# A helical minibinder against a minor capsid protein

The target is a minor capsid protein, or possibly one domain of it: MSLAARKFVNDLLVNEFPVRYPVAWENAAFTPPADGSIWLKYDYTEVDTVTYGLSRKCKYYVGMVQISVFFSPGTGIDKPRQIANQLAESIVDGTMLDSGTIYESGVVNPVIKSKSGWFIPVRFYVRLD

The starting design is a 68-residue minibinder: MSDREALREFGRRFVRELARFLGGGKKSKRRKKSILRAKRELFLNMNDLDDENKEIVREAVEEMVEEL

The predicted pose of the binder on its target:
């Protein structure tokens, strides 16, 4: 189910960005860059299964996708924000996935500080069939 | 924006966005239940945050759900 969302994000990063940022994919070995350069984290959260229609035979799955742009404190914020904005602009409502659609365009959230670094969350939602 | 306020806004946006996506009326018990369940899955994916920061997010999420 989440494979379509992961493929979409991977294809977007390959096709729309000139720089190949390291990506922490779910359940994959990953070490943040030692030099403190920018890296990304992909997270998928299955939110719910929604049933609808008069007979309740129709359903879809709701997923939340977060791409977090990680950077080191003290290295500036302009480039991380540029990346986050470009991600959000590239995630377009109604885009067809292999087995679903993007429901809402990407949303950039405020910077959050964490033990792995500071990051800017970019979040979008998918409706999977 | 302060660090605490950023975390609160992160939690509130999570609820607002998801409530809009799931639809239903303001008082939909199913929608509130789904958001609270999704909050637990969100925290499993937020293992980069320490417990204090997770609690700030949790409080903001629960407050916003009560306002639905």
């Amino acid at each position: 189910m989440s494979l379509a969302a992961r493929k979409f994000v991977n294809d977007l990063l390959v096709n729309e960005f000139p720089v190949r940022y390291p990506v922490a994919w779910e359940n994959a070995a990953f070490t943040p860059p030692a030099d403190g350069s920018i890296w990304l984290k992909y997270d998928y959260t299955e939110v719910d299964t929604v049933t609808y229609g008069l007979s309740r035979k129709c359903k879809y799955y709701v997923g939340m996708v977060q791409i977090s742009v990680f950077f080191s404190p003290g290295t500036g914020i302009d480039k991380p924000r540029q990346i986050a904005n470009q991600l959000a602009e590239s995630i377009v409502d109604g885009t067809m996935l292999d087995s679903g659609t993007i429901y809402e365009s990407g949303v950039v959230n405020p910077v959050i500080k964490s033990k792995s670094g500071w990051f800017i969350p970019v979040r979008f939602y998918v409706r999977l069939d | 924006m302060s660090d605490r306020e950023a975390l609160r806004e992160f939690g509130r946006r999570f609820v607002r966005e998801l409530a809009r996506f799931l639809g239903g009326g303001k008082k939909s018990k199913r929608r509130k239940k789904s958001i609270l369940r999704a909050k637990r899955e969100l925290f499993l994916n937020m293992n980069d945050l320490d417990d204090e920061n997770k609690e700030i997010v949790r409080e903001a999420v629960e407050e916003m759900v009560e306002e639905l």

The site consists of target strands and adjoining loops. Nonpolar side chains such as Val47, Met64 and Ile112 lie among polar groups, including those of Glu104, Arg123 and Tyr125. The binder meets this surface mainly through helices 1 and 2 and the loop after helix 2. All structures and binding effects here are model predictions, and experiments might show otherwise.

Each candidate mutates the current lead, initially the starting design. Residues belong to the binder unless identified as the target's.

## Helices across the strands

The first candidate changes Phe21 to Gln in helix 1, where the ring rests against target Val62, Tyr103, Tyr125 and Arg127. Predicted affinity increases greatly, and this becomes the current lead. Gln21 still touches target Val62 and Tyr125, and hydrogen-bonds to target Glu104 and the Tyr103 backbone. An amide probably suits this partly polar patch, although the binder also shifts, bringing Lys27 and Lys39 into contact.

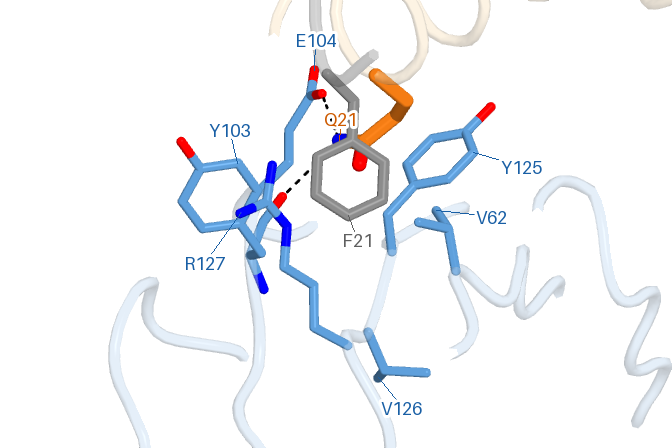
Phe21 to Gln near target Val62, Tyr103, Glu104 and Tyr125, with the old side chain gray, the new one orange and target residues blue. Each close-up shows one of several predicted models, with close polar atoms joined by dashes; only those that persist from model to model count as bonds in the text.

Glu41 to Gln alters a helix 2 residue with no stable target contact in the current lead. Computed binding goes down. Gln41 reaches target Thr45, but the binder moves, losing the Gln21 bond to target Glu104 and the Lys27 salt bridge to target Asp48. These losses may outweigh the gains.

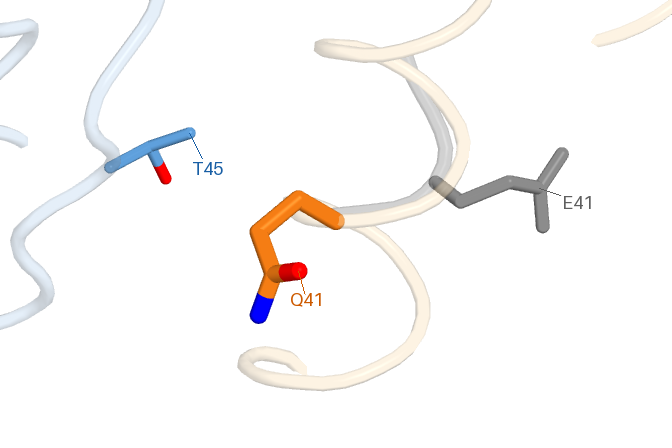
Glu41 to Gln beside target Thr45, with the old binder superimposed on the new pose.

## Charged contacts and the loop after helix 2

Glu17 to Leu is paired with Asp48 to Glu. In helix 1, Glu17 forms a salt bridge with target Arg123 and a hydrogen bond with target Tyr125; in the loop, Asp48 bonds to target Lys115 and Ser116. The candidate ranks far lower. No reliable binding arrangement emerges, so the structure cannot apportion the loss.

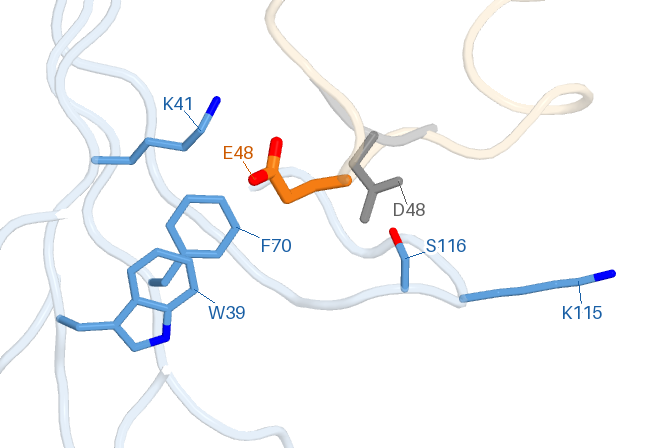
Asp48 to Glu with target Lys41, Phe70, Lys115 and Ser116.

Another candidate combines Asp48 to Glu with Asp3 to Glu, lengthening both the loop acid and the helix 1 salt-bridge partner of target Lys113. The modelled interaction gets weaker. Glu3 touches that lysine without a salt bridge, and in a shifted pose Glu48 leaves target Lys115 for Lys41 and Phe70. Since charge is conserved, reach probably matters at one or both positions.

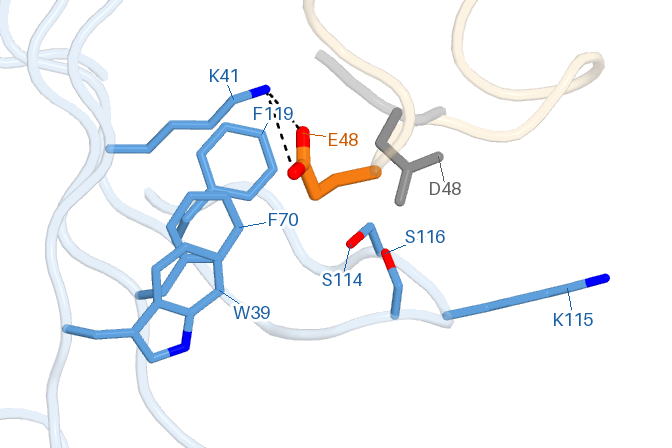
Asp48 to Glu among target Lys41, Phe70, Ser114, Lys115 and Ser116.

Further along the loop, Asp50 to Leu replaces a residue that grazes target Lys115. Predicted affinity decreases. Leu50 finds no lasting partner, and the binder shifts, breaking polar contacts made by Lys27 and Lys39. The effect may therefore be indirect.

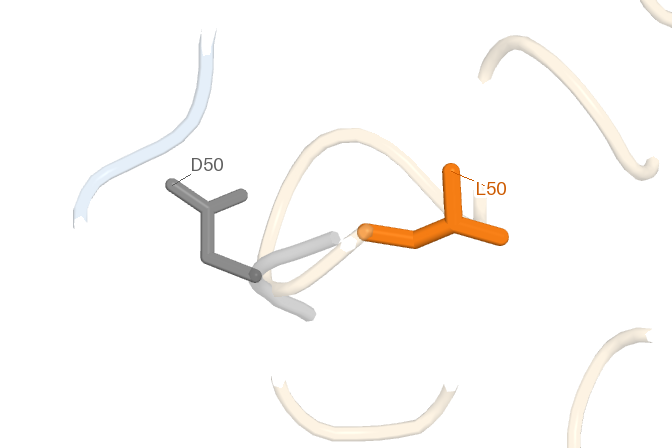
Asp50 to Leu, with the old binder overlaid on the new pose and no target residue near enough to draw.

## The binding faces of helices 1 and 2

Leu18 to Phe and Lys39 to Arg change residues that touch target Val47 from helices 1 and 2, respectively; Lys39 also bonds to the target Glu46 backbone. Computed binding goes down sharply. Phe18 retains its contact, but Arg39 disengages and Asp48 loses its backbone bond to target Lys115. Either larger side chain could be responsible.

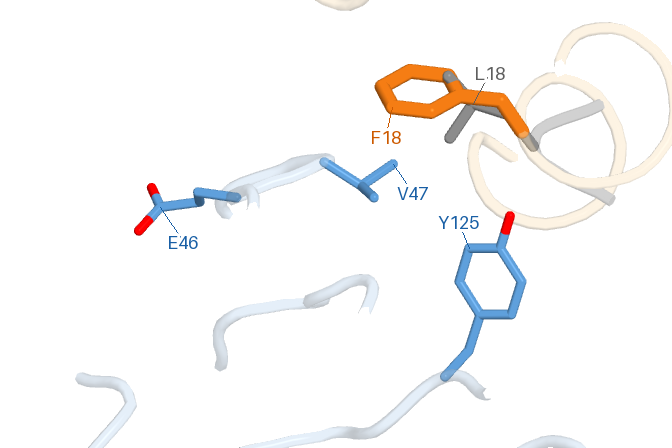
Leu18 to Phe near target Glu46, Val47 and Tyr125.

Phe10 to Asn replaces a helix 1 ring lying against target Asn109, Ile112 and Pro121. This candidate ranks lower. Asn10 still touches target Ile112 and bonds to the target Pro110 backbone, while Gln21 loses target Val62 and Glu104. In this setting, the new bond apparently does not repay the lost contacts.

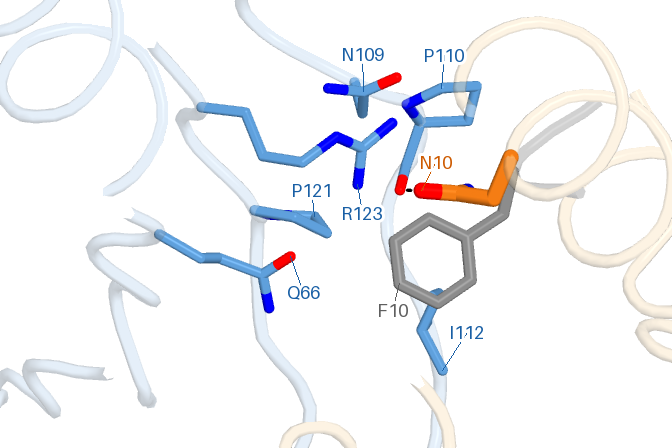
Phe10 to Asn with target Asn109, Pro110, Ile112 and Pro121.

Gly24 to His in helix 1 comes with Leu42 to His and Asn45 to Leu in helix 2. Leu42 brushes target Thr45, and the others have no stable contact. The modelled interaction gets stronger, and all three mutations enter the current lead. His24 lies against target Tyr103, His42 hydrogen-bonds to target Thr45, and Leu45 remains unengaged. The histidines offer a plausible explanation, but no mutation is tested alone.

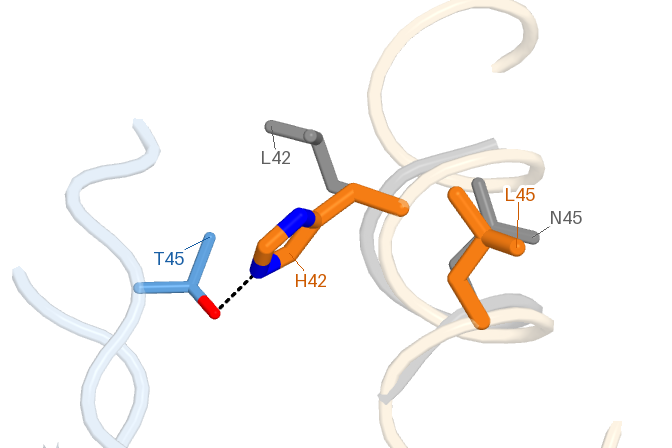
Leu42 to His and Asn45 to Leu, shown with target Thr45.

Glu17 to Leu, now on its own, replaces the acid bonded to target Arg123 and Tyr125. Predicted affinity decreases steeply. Leu17 touches the tyrosine but can form neither the salt bridge nor the hydrogen bond, and Gln21 loses its hydrogen bonds too. Nonpolar contact appears to be a poor substitute for this carboxylate.

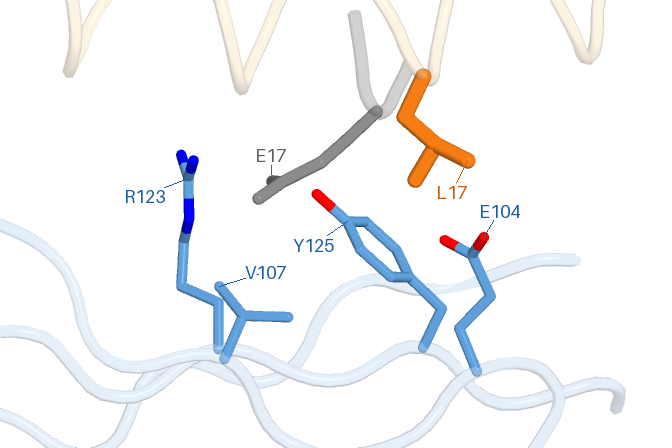
Glu17 to Leu near target Arg123 and Tyr125.

Arg13 to Ser and Leu18 to Lys both fall in helix 1. Arg13 bonds to the target Val108 backbone and touches target Asn109, while Leu18 meets target Val47. The pair ranks much lower. Ser13 bonds to target Asn109 and Arg123, and Lys18 stays against the valine, but Phe14 loses target Met64. A charge beside nonpolar surface may be costly, though the serine could also contribute.

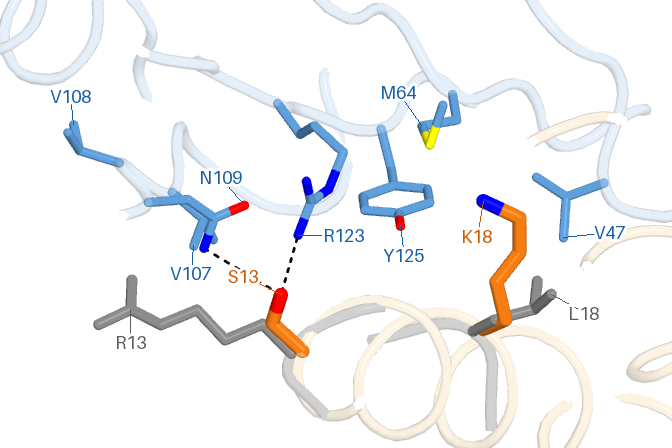
Arg13 to Ser and Leu18 to Lys with target Val47, Val108, Asn109 and Arg123.

Arg13 to Glu and Lys39 to Phe replace the residues bonded to the target backbone at Val108 and Glu46. Computed binding is essentially unchanged, and the current lead stays. Glu13 touches target Val107, while Phe39 spreads over target Thr45, Glu46 and Val47. New packing may offset the missing hydrogen bonds.

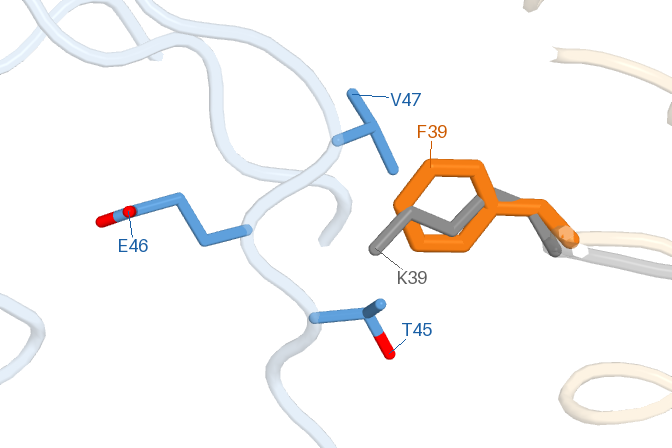
Lys39 to Phe beside target Thr45, Glu46 and Val47.

## The ends of the helices

Met1 to Val, Leu22 to Pro and Asn47 to Gln are made together. The terminal Met1 touches target Pro110, Leu22 in helix 1 touches target Asp48, and Asn47 in helix 2 meets target Gln66 and Phe119. The modelled interaction gets much weaker. Val1 has no stable partner, Pro22 meets target Tyr103, and Gln47 keeps only the bond to target Gln66. Proline may distort helix 1, though its effect is not isolated.

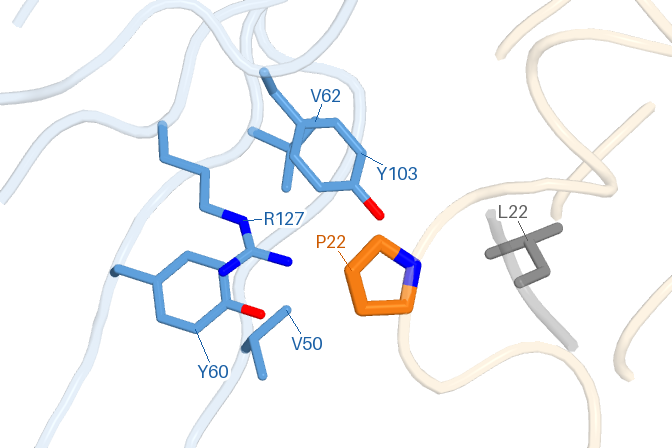
Leu22 to Pro near target Val62, Tyr103 and Arg127, with the old binder superimposed on the new pose.

Asp48 to Met replaces the loop's link to target Lys115 and Ser116, while Met64 to Glu alters a binder helix 3 residue without stable target contact. Predicted affinity decreases greatly, and the binder cannot be placed with confidence. Loss of the loop's polar bonds is a plausible cause, as is disturbed packing within the binder.

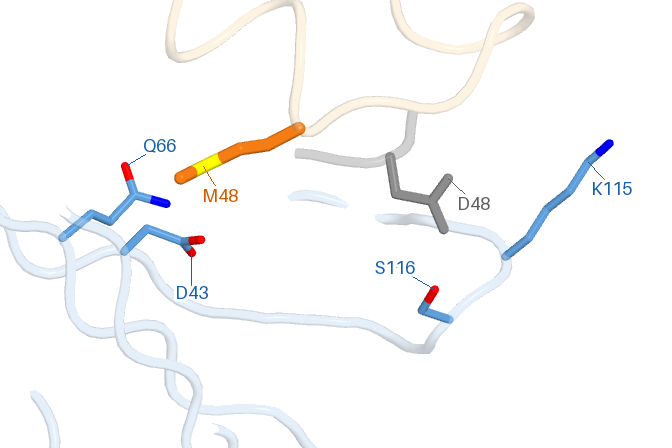
Asp48 to Met with target Asp43, Gln66, Lys115 and Ser116.

## The middle of helix 1

Phe10 to Asn returns alongside Leu18 to Thr. The ring contacts target Asn109, Ile112 and Pro121, and the leucine contacts target Val47. Computed binding goes up, making this the current lead. Asn10 touches target Ile112 and now bonds to target Arg123 as well as the Pro110 backbone. Thr18 keeps the valine contact and adds a hydrogen bond to target Tyr125. This wider polar network may explain why asparagine fares differently here, whether through Thr18 or the intervening changes to the lead.

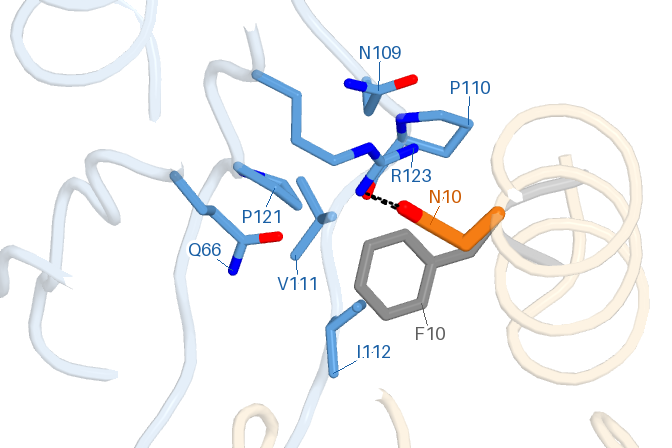
Phe10 to Asn among target Asn109, Pro110, Ile112 and Arg123.

Asn10 to Leu exchanges the amide bonded to target Pro110 and Arg123 for a hydrocarbon of similar size. The candidate ranks lower. Leu10 touches only target Ile112, and Thr18 loses its contacts, suggesting that the amide helps position the helix.

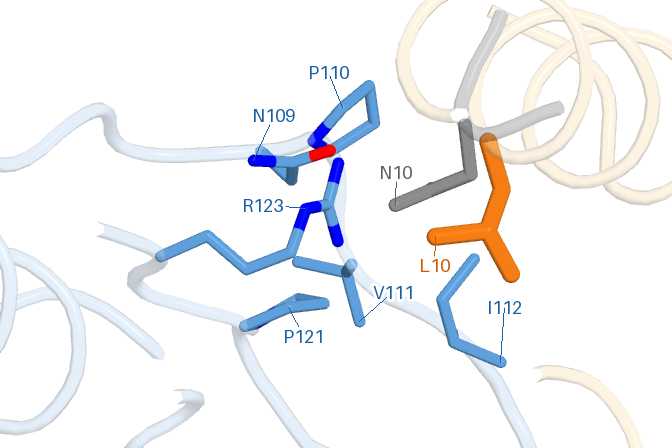
Asn10 to Leu near target Pro110, Ile112 and Arg123.

Phe14 to Tyr adds a hydroxyl to the ring resting on target Met64. The modelled interaction gets far weaker, with no dependable placement of the binder. This nonpolar spot may offer the hydroxyl neither room nor a partner.

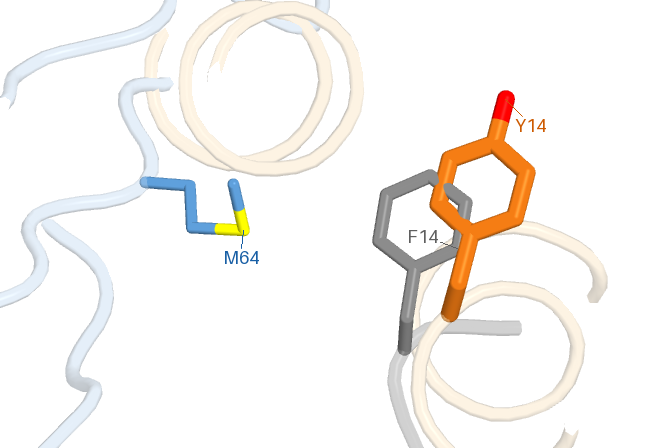
Phe14 to Tyr beside target Met64, with the variant overlaid on the earlier design's pose.

## The rim and the centre

In helix 3, Asn53 to Tyr enlarges a residue in marginal contact with target Lys113. Predicted affinity decreases. Tyr53 makes the same glancing contact, so the interface offers no clear explanation.

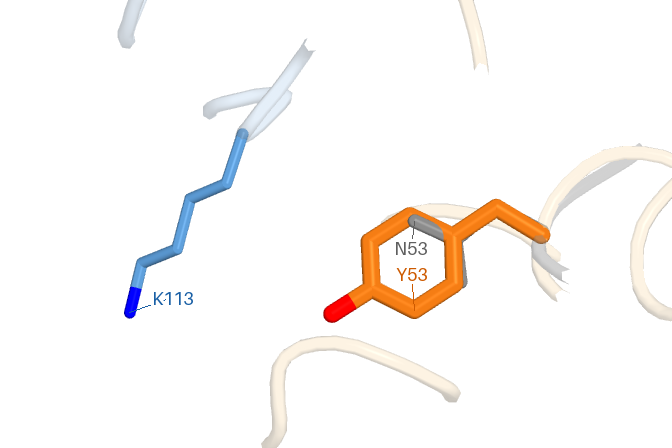
Asn53 to Tyr near target Lys113.

Ala6 to Glu and His24 to Lys in helix 1 accompany Met46 to Asp in helix 2. Ala6 skims target Pro110 and Val111, and His24 touches target Tyr103. Met46 lies against target Asp43, Met64 and Gln66, with its backbone bonded to target Lys41. Computed binding goes down steeply, and no trustworthy pose results. Repulsion between Asp46 and target Asp43 is one possible cause among the three changes.

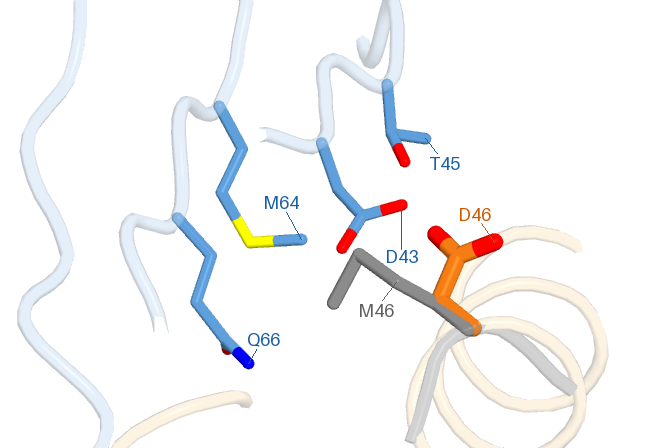
Met46 to Asp with target Asp43, Met64 and Gln66, the variant superimposed on the earlier design's pose.

Asn10 to Met puts a flexible nonpolar chain where the amide bonds to target Pro110 and Arg123. It ranks far lower. Met10 keeps only the contact with target Ile112, while Phe14 and Thr18 lose theirs. As with leucine, removing the polar bonds seems to unsettle neighbouring turns of the helix.

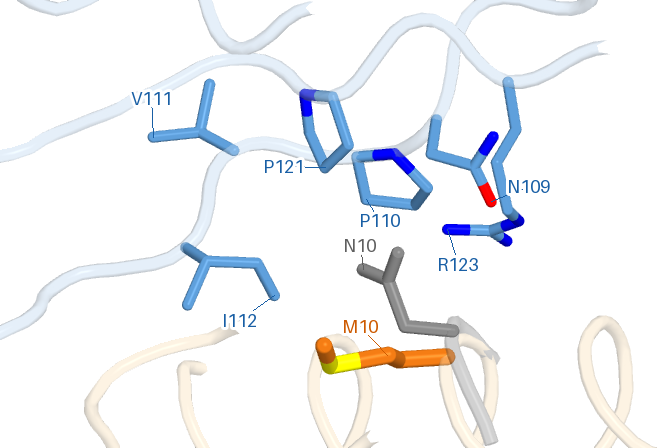
Asn10 to Met among target Pro110, Ile112, Pro121 and Arg123.

## The whole interface

The best design carries Phe10 to Asn, Leu18 to Thr, Phe21 to Gln, Gly24 to His, Leu42 to His and Asn45 to Leu. It ranks far higher than the starting design, and its interface is confidently predicted.

Its sequence is: MSDREALRENGRRFVRETARQLGHGKKSKRRKKSILRAKREHFLLMNDLDDENKEIVREAVEEMVEEL

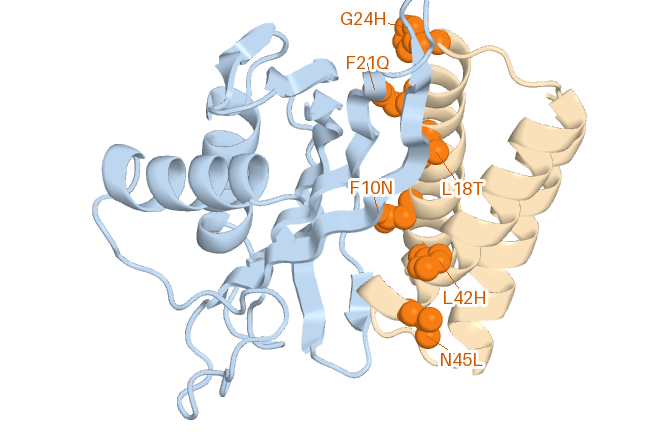
The final complex, with the target pale blue, the binder pale orange and side chains that differ from the start as orange spheres.

The predictions favor a helix 1 that answers the target's polar groups: a carboxylate at position 17 for target Arg123 and Tyr125, and glutamine at 21 for target Glu104 and the Tyr103 backbone. Small hydrogen-bonding residues, Asn10 and Thr18, are favored as a pair, while position 14 prefers phenylalanine to tyrosine against target Met64.

Support elsewhere comes from combined mutations and is less certain. It points to histidines at 24 and 42, an uncharged packing residue such as methionine at 46, and a short acid at 48 for target Lys115 and Ser116. Positions 13 and 39 can together trade hydrogen bonds for packing.

The predictions disfavor nonpolar replacements for Glu17 or for Asn10 within its polar network, and, more tentatively, a bulky or charged residue at 18 and proline at 22. Even the lightly engaged Glu41, Asp50 and Asn53 are better kept than replaced by the alternatives tried.